# Nanobody variants against the toxin Doc

The target was the bacterial toxin Doc.

Target sequence: MYYLTEDDIILLNTFLIKKYSPKEQIDVVEPTSLHMTVESPKQYVFGEELYPSIYLKAANLYRNIVMKHIFHNGNKRTAFMALNVFLRKNSLHLKVDSDEAVEFTVRIATERLEEEEIAKWIERHIE

Starting nanobody, numbered sequentially along the chain: EVQLVESGGGLVQPGRSLTLSCAASGFISDYDYMGWYRQAPGKQRELVAAIILDETDYADSVKGRFTISRDNAKNSIYLQMNSLRPEDTALYYCARTGLGVRRRPTVWGQGTQVTVSS

Co-folded model of the target and the binder:
Amino acid sequence: MYYLTEDDIILLNTFLIKKYSPKEQIDVVEPTSLHMTVESPKQYVFGEELYPSIYLKAANLYRNIVMKHIFHNGNKRTAFMALNVFLRKNSLHLKVDSDEAVEFTVRIATERLEEEEIAKWIERHIE
Amino acid sequence: EVQLVESGGGLVQPGRSLTLSCAASGFISDYDYMGWYRQAPGKQRELVAAIILDETDYADSVKGRFTISRDNAKNSIYLQMNSLRPEDTALYYCARTGLGVRRRPTVWGQGTQVTVSS
């Protein structure tokens, strides 16, 4: 199982801000939230994985970046790209239309979707 | 231990096209941050194009003329350069920055010369 680091997520945010929002500030606003976001998919409770499937791990990572306001800007774009990198590092390919991905990412925040629903969406879009 | 080897440089007339190739000796993945950089004589090395997953970005001076692409089966990245100008004359480098810590060294190729001249 391969996980992303804090520096991986920062690199993705930096890339996306430069490409899509080049006048916006690049900075980590919530460093504790970034640390927890990287560690959360790896967590065990009483000797059992808190997120036992790769889809739940991916959903947890994705949801946390969307919702925790880690960066000044680009959190939603960063979250979706981090999801793709995480899955690719674990030999899975997400295939989803760009407009659908944007809409779903927004829904995570506006509807406060839980990891189980997000994981089902992820699994449904694996090729 | 990844090594990068650029090829495809040469002397071309303005307005012509050229394709640069970068072959990796070790595995590169679509989640690796790959880029083409260039250095003209007396200038600093500058990023020309970058690719990670399906996302690409370009320097303003080459947008619409250059295209970066990746072929995972050939463990290679490419730079298609169209409508070449004398200002594009430079030594072109392929580079890999793996995802990770900010202090991780970037792996560089040796470079391939592109000269755009009459």
């Amino acid at each position: 199982m391969y996980y992303l680091t804090e520096d991986d997520i920062i690199l993705l945010n930096t890339f996306l801000i430069k490409k899509y929002s080049p006048k916006e500030q690049i900075d980590v606003v919530e460093p504790t939230s970034l640390h927890m976001t990287v560690e959360s998919p790896k967590q065990y409770v009483f000797g059992e994985e808190l997120y036992p499937s790769i889809y739940l791990k991916a959903a947890n990572l994705y949801r946390n970046i969307v919702m925790k306001h880690i960066f000044h800007n680009g959190n939603k774009r960063t979250a979706f790209m981090a999801l793709n990198v995480f899955l690719r590092k674990n030999s899975l390919h997400l295939k989803v239309d760009s407009d659908e991905a944007v809409e779903f990412t927004v829904r995570i925040a506006t509807e406060r979707l839980e990891e189980e629903e997000i994981a089902k969406w992820i699994e449904r879009h694996i090729e | 231990e990844v090594q990068l080897v650029e090829s495809g440089g040469g002397l071309v007339q303005p307005g012509r096209s050229l394709t640069l190739s970068c072959a990796a000796s070790g595995f590169i993945s679509d989640y690796d941050y790959m880029g083409w950089y260039r250095q003209a004589p007396g200038k600093q090395r500058e990023l020309v194009a970058a690719i990670i997953l399906d996302e690409t970005d370009y320097a303003d001076s080459v947008k619409g003329r250059f295209t970066i692409s990746r072929d995972n089966a050939k463990n290679s990245i490419y730079l298609q350069m169209n409508s070449l100008r004398p200002e594009d004359t430079a030594l072109y480098y392929c580079a890999r920055t793996g995802l990770g810590v900010r202090r991780r060294p970037t792996v560089w190729g040796q470079g391939t010369q592109v000269t755009v001249s009459s």

All structures and binding effects described here were computed, not measured.

## Round 1: D57A

The nanobody's D57, in CDR2, lay against target F15 and K19. The D57A variant was predicted to bind far more avidly than the starting design and became the baseline. Alanine kept both contacts, while binder L99 lost touch with target L11. Aspartate had formed no salt bridge with K19, so alanine probably avoided the cost of partly burying a charge beside an aromatic ring.

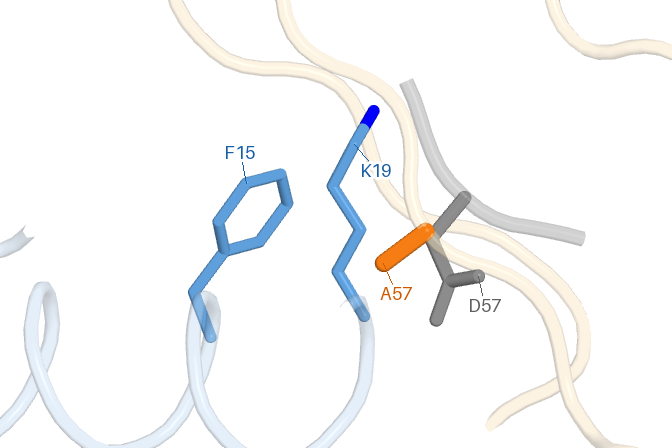
D57A beside target F15 and K19, with the old side chain gray, the new one orange and target residues blue. Throughout, dashed lines are the polar contacts of just the one model drawn; a bond that most other predictions lack is treated as absent in the text.

## Round 2: Y31T

In the baseline, CDR1 residue Y31 rested on target R88 and K89. With threonine there, computed binding was stronger, and Y31T was carried forward. T31 touched both residues and target V85 as well, suggesting that a short, branched side chain fitted this helix more comfortably than a bulky ring.

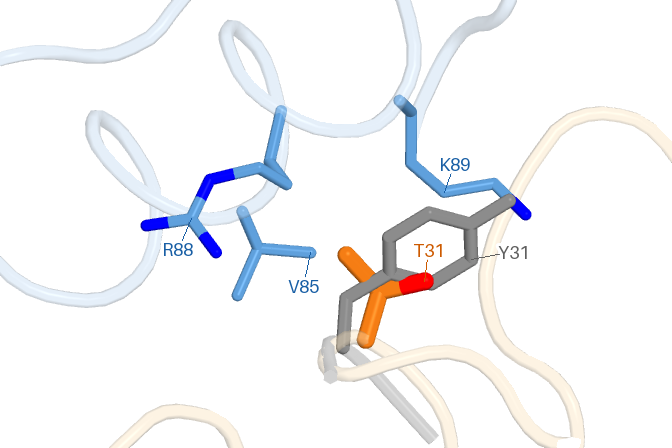
Y31T with target V85, R88 and K89.

## Round 3: Y33L

Y33, also in CDR1, contacted the target's hydrophobic L11 and F15. The Y33L variant's predicted affinity stayed about level with the baseline, so tyrosine remained. Leucine reached the same pair, which suggested that neither the aromatic ring nor its hydroxyl was essential.

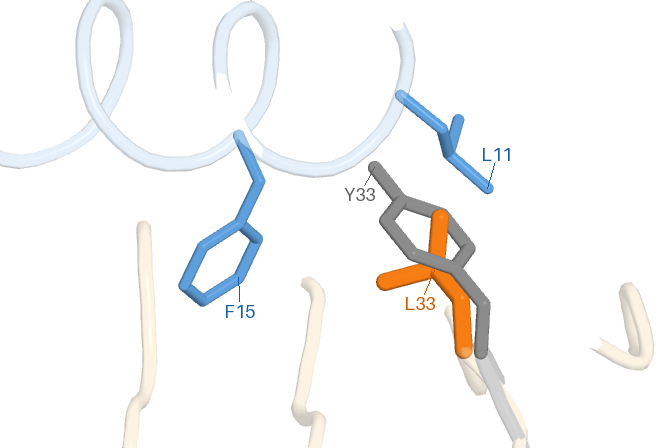
Y33L with target L11 and F15.

## Round 4: A57D

This substitution restored aspartate where the binder's A57 met target F15 and K19. On this prediction, A57D would make binding far weaker, and alanine was retained. Aspartate had the same neighbours, so the result mirrored round 1 and again pointed to a poorly accommodated charge.

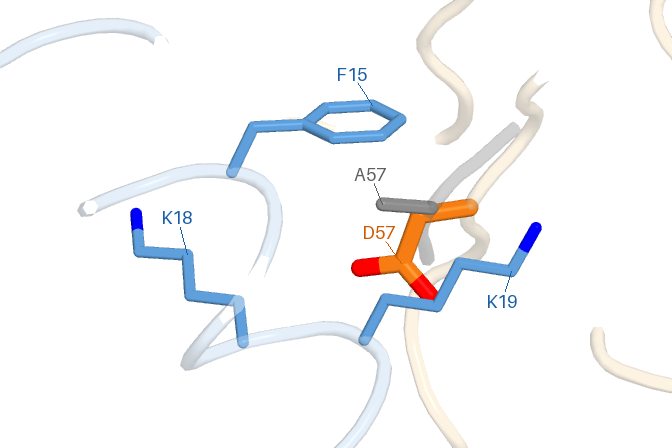
A57D with target F15, K18 and K19.

## Round 5: V101Y

V101 in CDR3 leaned on target Y2 and formed a backbone-to-backbone hydrogen bond with target Y3. V101Y was expected to leave the nanobody about equally potent at binding, and it was not adopted. Tyrosine kept the Y2 contact but lost the hydrogen bond. Its larger surface may have offset that loss.

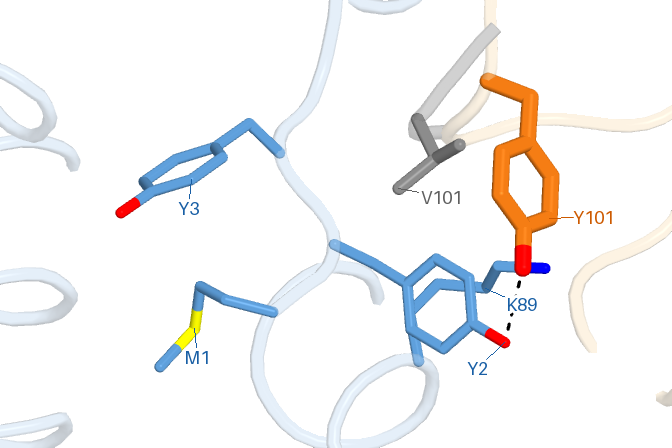
V101Y with target M1, Y2, Y3 and K89.

## Round 6: Y33R

Arginine replaced the binder's Y33, which sat against target L11 and F15. The variant was predicted to bind far less avidly than the baseline and was dropped. R33 kept only L11. Binder I52 gained target L12, but binder L53 lost target V85, and binder L99 lost its backbone hydrogen bond to target K89. A positive charge probably suited this hydrophobic patch poorly.

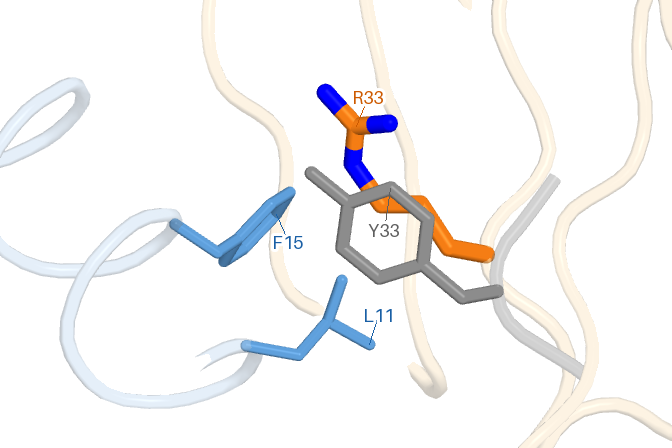
Y33R with target L11 and F15.

## Round 7: G100I

G100 in CDR3 hydrogen-bonded through its backbone to target D8. Modelled binding of the G100I variant was far weaker, so glycine stayed. Isoleucine only grazed D8, without that hydrogen bond, and the bond from binder L99 to target K89 also disappeared. The loop may have needed the close approach or backbone angles that glycine allows.

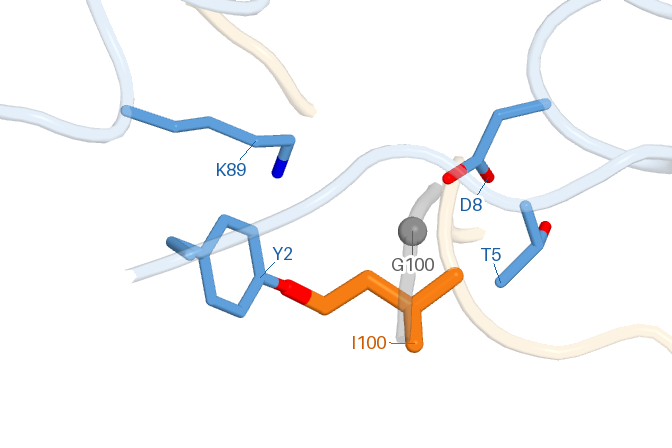
G100I with target Y2, T5, D8 and K89, the old binder overlaid on the new pose.

## Round 8: G98V

G98, in the same loop, had no consistent contact with the target. The G98V variant's predicted affinity rose above the baseline, and the substitution was kept. Valine just brushed target K89, while binder R104 gained a contact with target D7. These modest additions did not clearly explain the gain. Valine may have stiffened CDR3 in a favorable shape.

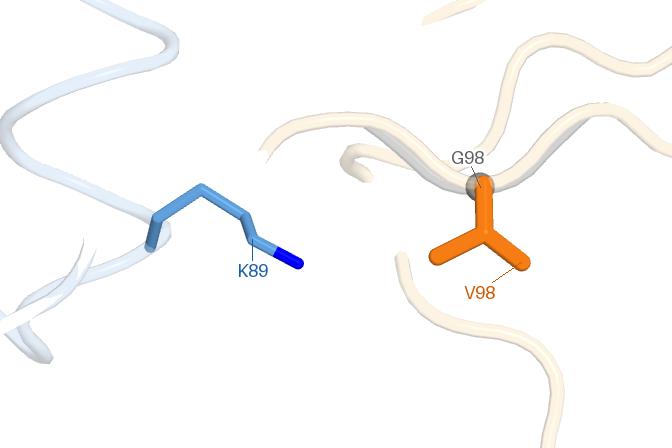
G98V with target K89.

## Round 9: R103S

CDR3 residue R103 had no lasting partner on the target. By the prediction, R103S would make little difference to binding, and the baseline was unchanged. Serine found no partner either, consistent with a position that contributed little to the interface.

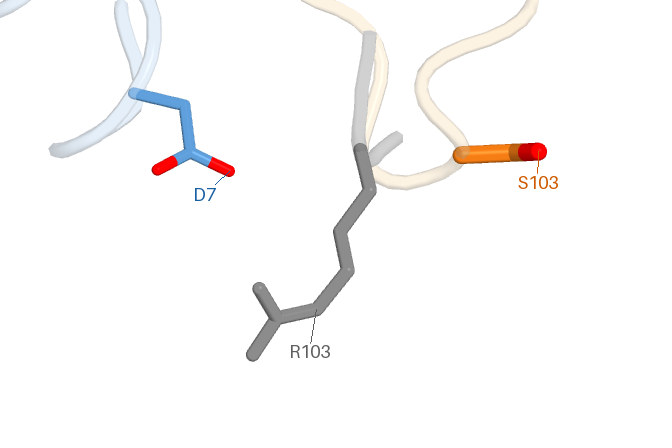
R103S with target D7.

## Round 10: R104K

R104 in CDR3 lay against target D7 and hydrogen-bonded to its backbone. R104K was expected to leave the nanobody about as potent a binder as the baseline, so arginine was retained. Lysine still touched D7 and traded the hydrogen bond for a salt bridge with target D8. Either basic side chain seemed to suit this acidic spot.

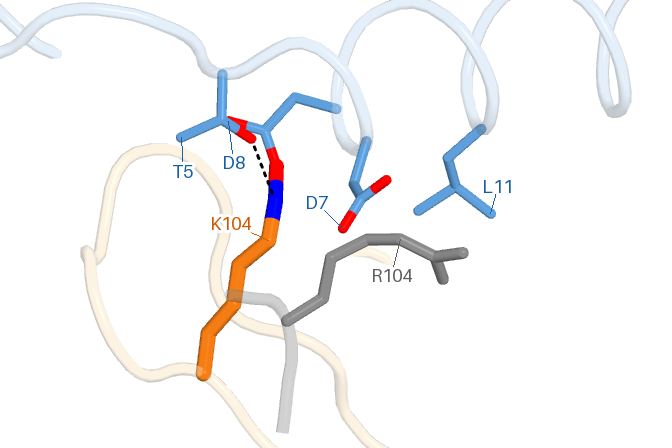
R104K with target T5, D7, D8 and L11.

## Round 11: G100K

Lysine replaced the binder's G100, whose backbone bonded to target D8. The variant was predicted to bind far less avidly than the baseline and was set aside. The hydrogen bond survived, so the contacts did not explain the drop. Together with G100I, this suggested that a large side chain, charged or hydrophobic, crowded or strained the loop here.

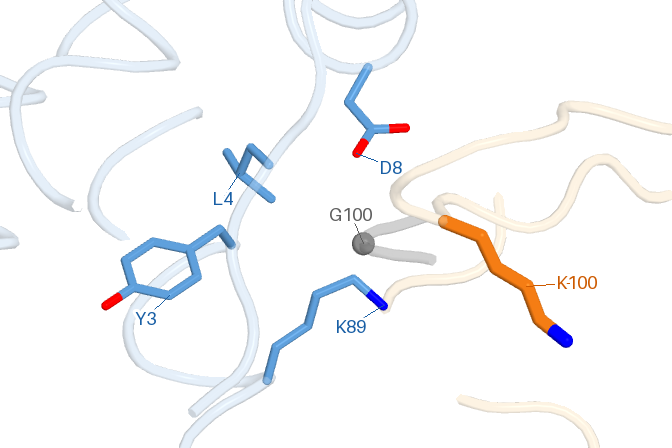
G100K with target Y3, L4, D8 and K89.

## Round 12: L99F

L99 in CDR3 touched target D8 and L12, with a backbone hydrogen bond to target K89. Computed binding of the L99F variant was weaker, and leucine stayed.

Phenylalanine spread across target D8, L11, L12, V85 and K89 but lacked that hydrogen bond. Binder T31 gained a hydrogen bond to K89, binder G100 gained one to target Y2, and binder R103 took over from R104 against target D7. The ring may have shifted the loop at a cost that broader contact did not repay.

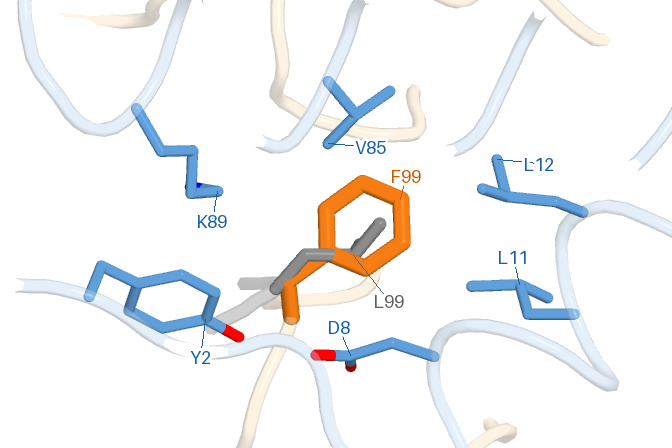
L99F with target Y2, D8, L11, L12, V85 and K89.

## Round 13: D30F

D30 in CDR1 formed a salt bridge with target R88. The D30F variant's predicted affinity remained close to the baseline, and it was not carried forward. Phenylalanine lay against R88, perhaps compensating for the lost charge pair.

Elsewhere, binder T31 lost target V85, and binder L99 touched target K89 without its hydrogen bond. Binder G100 again bonded to target Y2, and binder R103 replaced R104 at target D7.

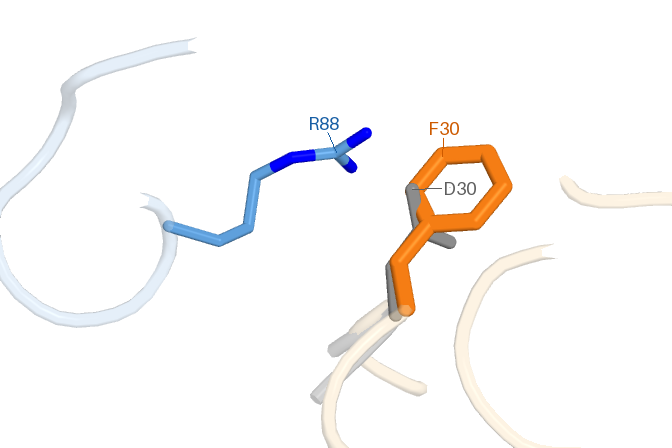
D30F with target R88.

## Round 14: Y33M

Methionine replaced the binder's Y33 over target L11 and F15. On this prediction, Y33M would weaken binding, so tyrosine was kept. M33 touched both residues, leaving the loss unexplained by contacts. Its flexible chain may have been costlier to hold in place than tyrosine or leucine.

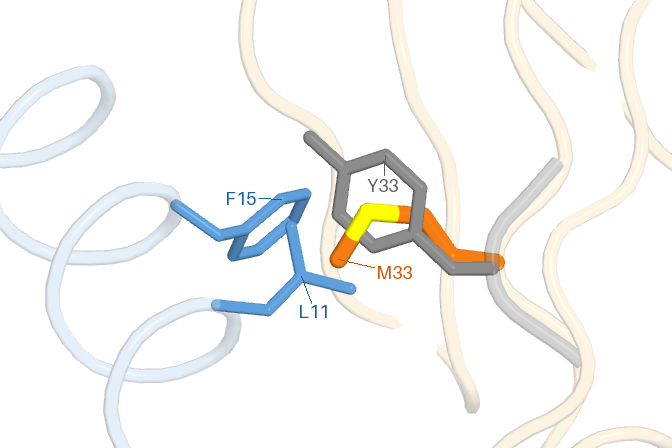
Y33M with target L11 and F15.

## Round 15: Y33S

Y33S put a small polar side chain where the binder's tyrosine met target L11 and F15. It was expected to make the nanobody less potent at binding and was not adopted. Serine reached only L11, although binder I52 picked up target L12 and binder L99 picked up L11. Serine probably offered too little nonpolar surface for this patch.

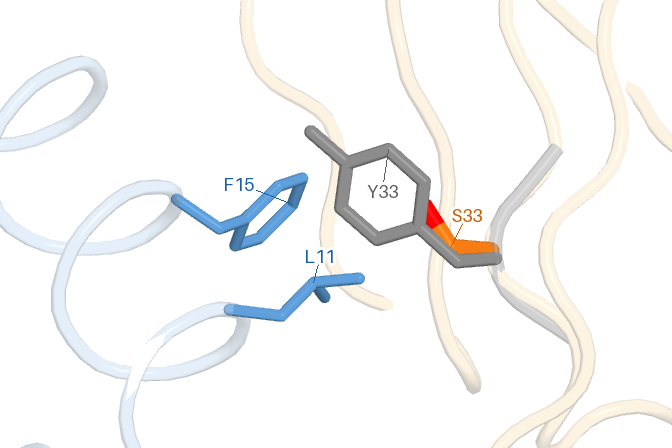
Y33S with target L11 and F15.

## Round 16: Y33V

Small, branched valine replaced the binder's Y33 beside target L11 and F15. The variant was predicted to bind about as well as the baseline, which stayed unchanged. Valine lost F15 and only skimmed L11.

Binder L99 gained L11 but lost its hydrogen bond to target K89, and binder L53 lost target V85. Binder G100 bonded to target Y2, and binder R103 replaced R104 at target D7. Direct contact with F15 thus seemed dispensable at this position, and hydrophobic character with limited flexibility may have mattered more.

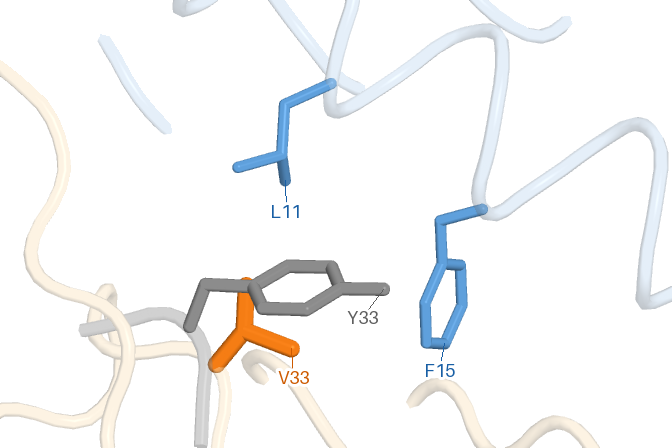
Y33V with target L11 and F15.

## Final design: Y31T+D57A+G98V

The best design overall carried Y31T+D57A+G98V and was predicted to bind far more strongly than the start, with a confidently modelled interface.

Final sequence: EVQLVESGGGLVQPGRSLTLSCAASGFISDTDYMGWYRQAPGKQRELVAAIILDETAYADSVKGRFTISRDNAKNSIYLQMNSLRPEDTALYYCARTVLGVRRRPTVWGQGTQVTVSS

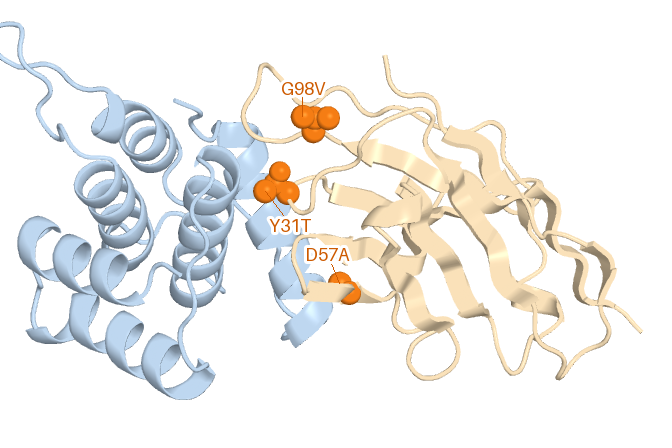
The whole final complex, with the target pale blue, the binder pale orange and the Y31T+D57A+G98V side chains as orange spheres.

## What Doc wants from a binder

The predictions favored largely nonpolar cover for target L11, F15 and M81, supplied by binder Y33, A50, I52 and A57. Alongside it, target K19 took a salt bridge from binder E55 and a backbone hydrogen bond from T56. The largest gain came from alanine in place of aspartate at binder position 57. At position 33, tyrosine, leucine and valine fared alike, methionine and serine worse, and arginine far worse.

Against target V85, R88 and K89, the predictions preferred compact threonine to tyrosine at binder position 31. Neighbouring position 30 accepted either aspartate or phenylalanine against R88.

In CDR3, which faced target D7, D8, L12 and K89, they favored valine over glycine at 98, leucine at 99 and glycine at 100. Arginine and lysine served about equally at 104, and the substitutions tried at 101 and 103 made little difference.

On these predictions, the features to avoid in the binder were an acidic residue at 57, a charged, small polar or very flexible residue at 33, an aromatic ring at 99 and a large side chain at 100. Touching more of the target was not, by itself, a sign of stronger predicted binding.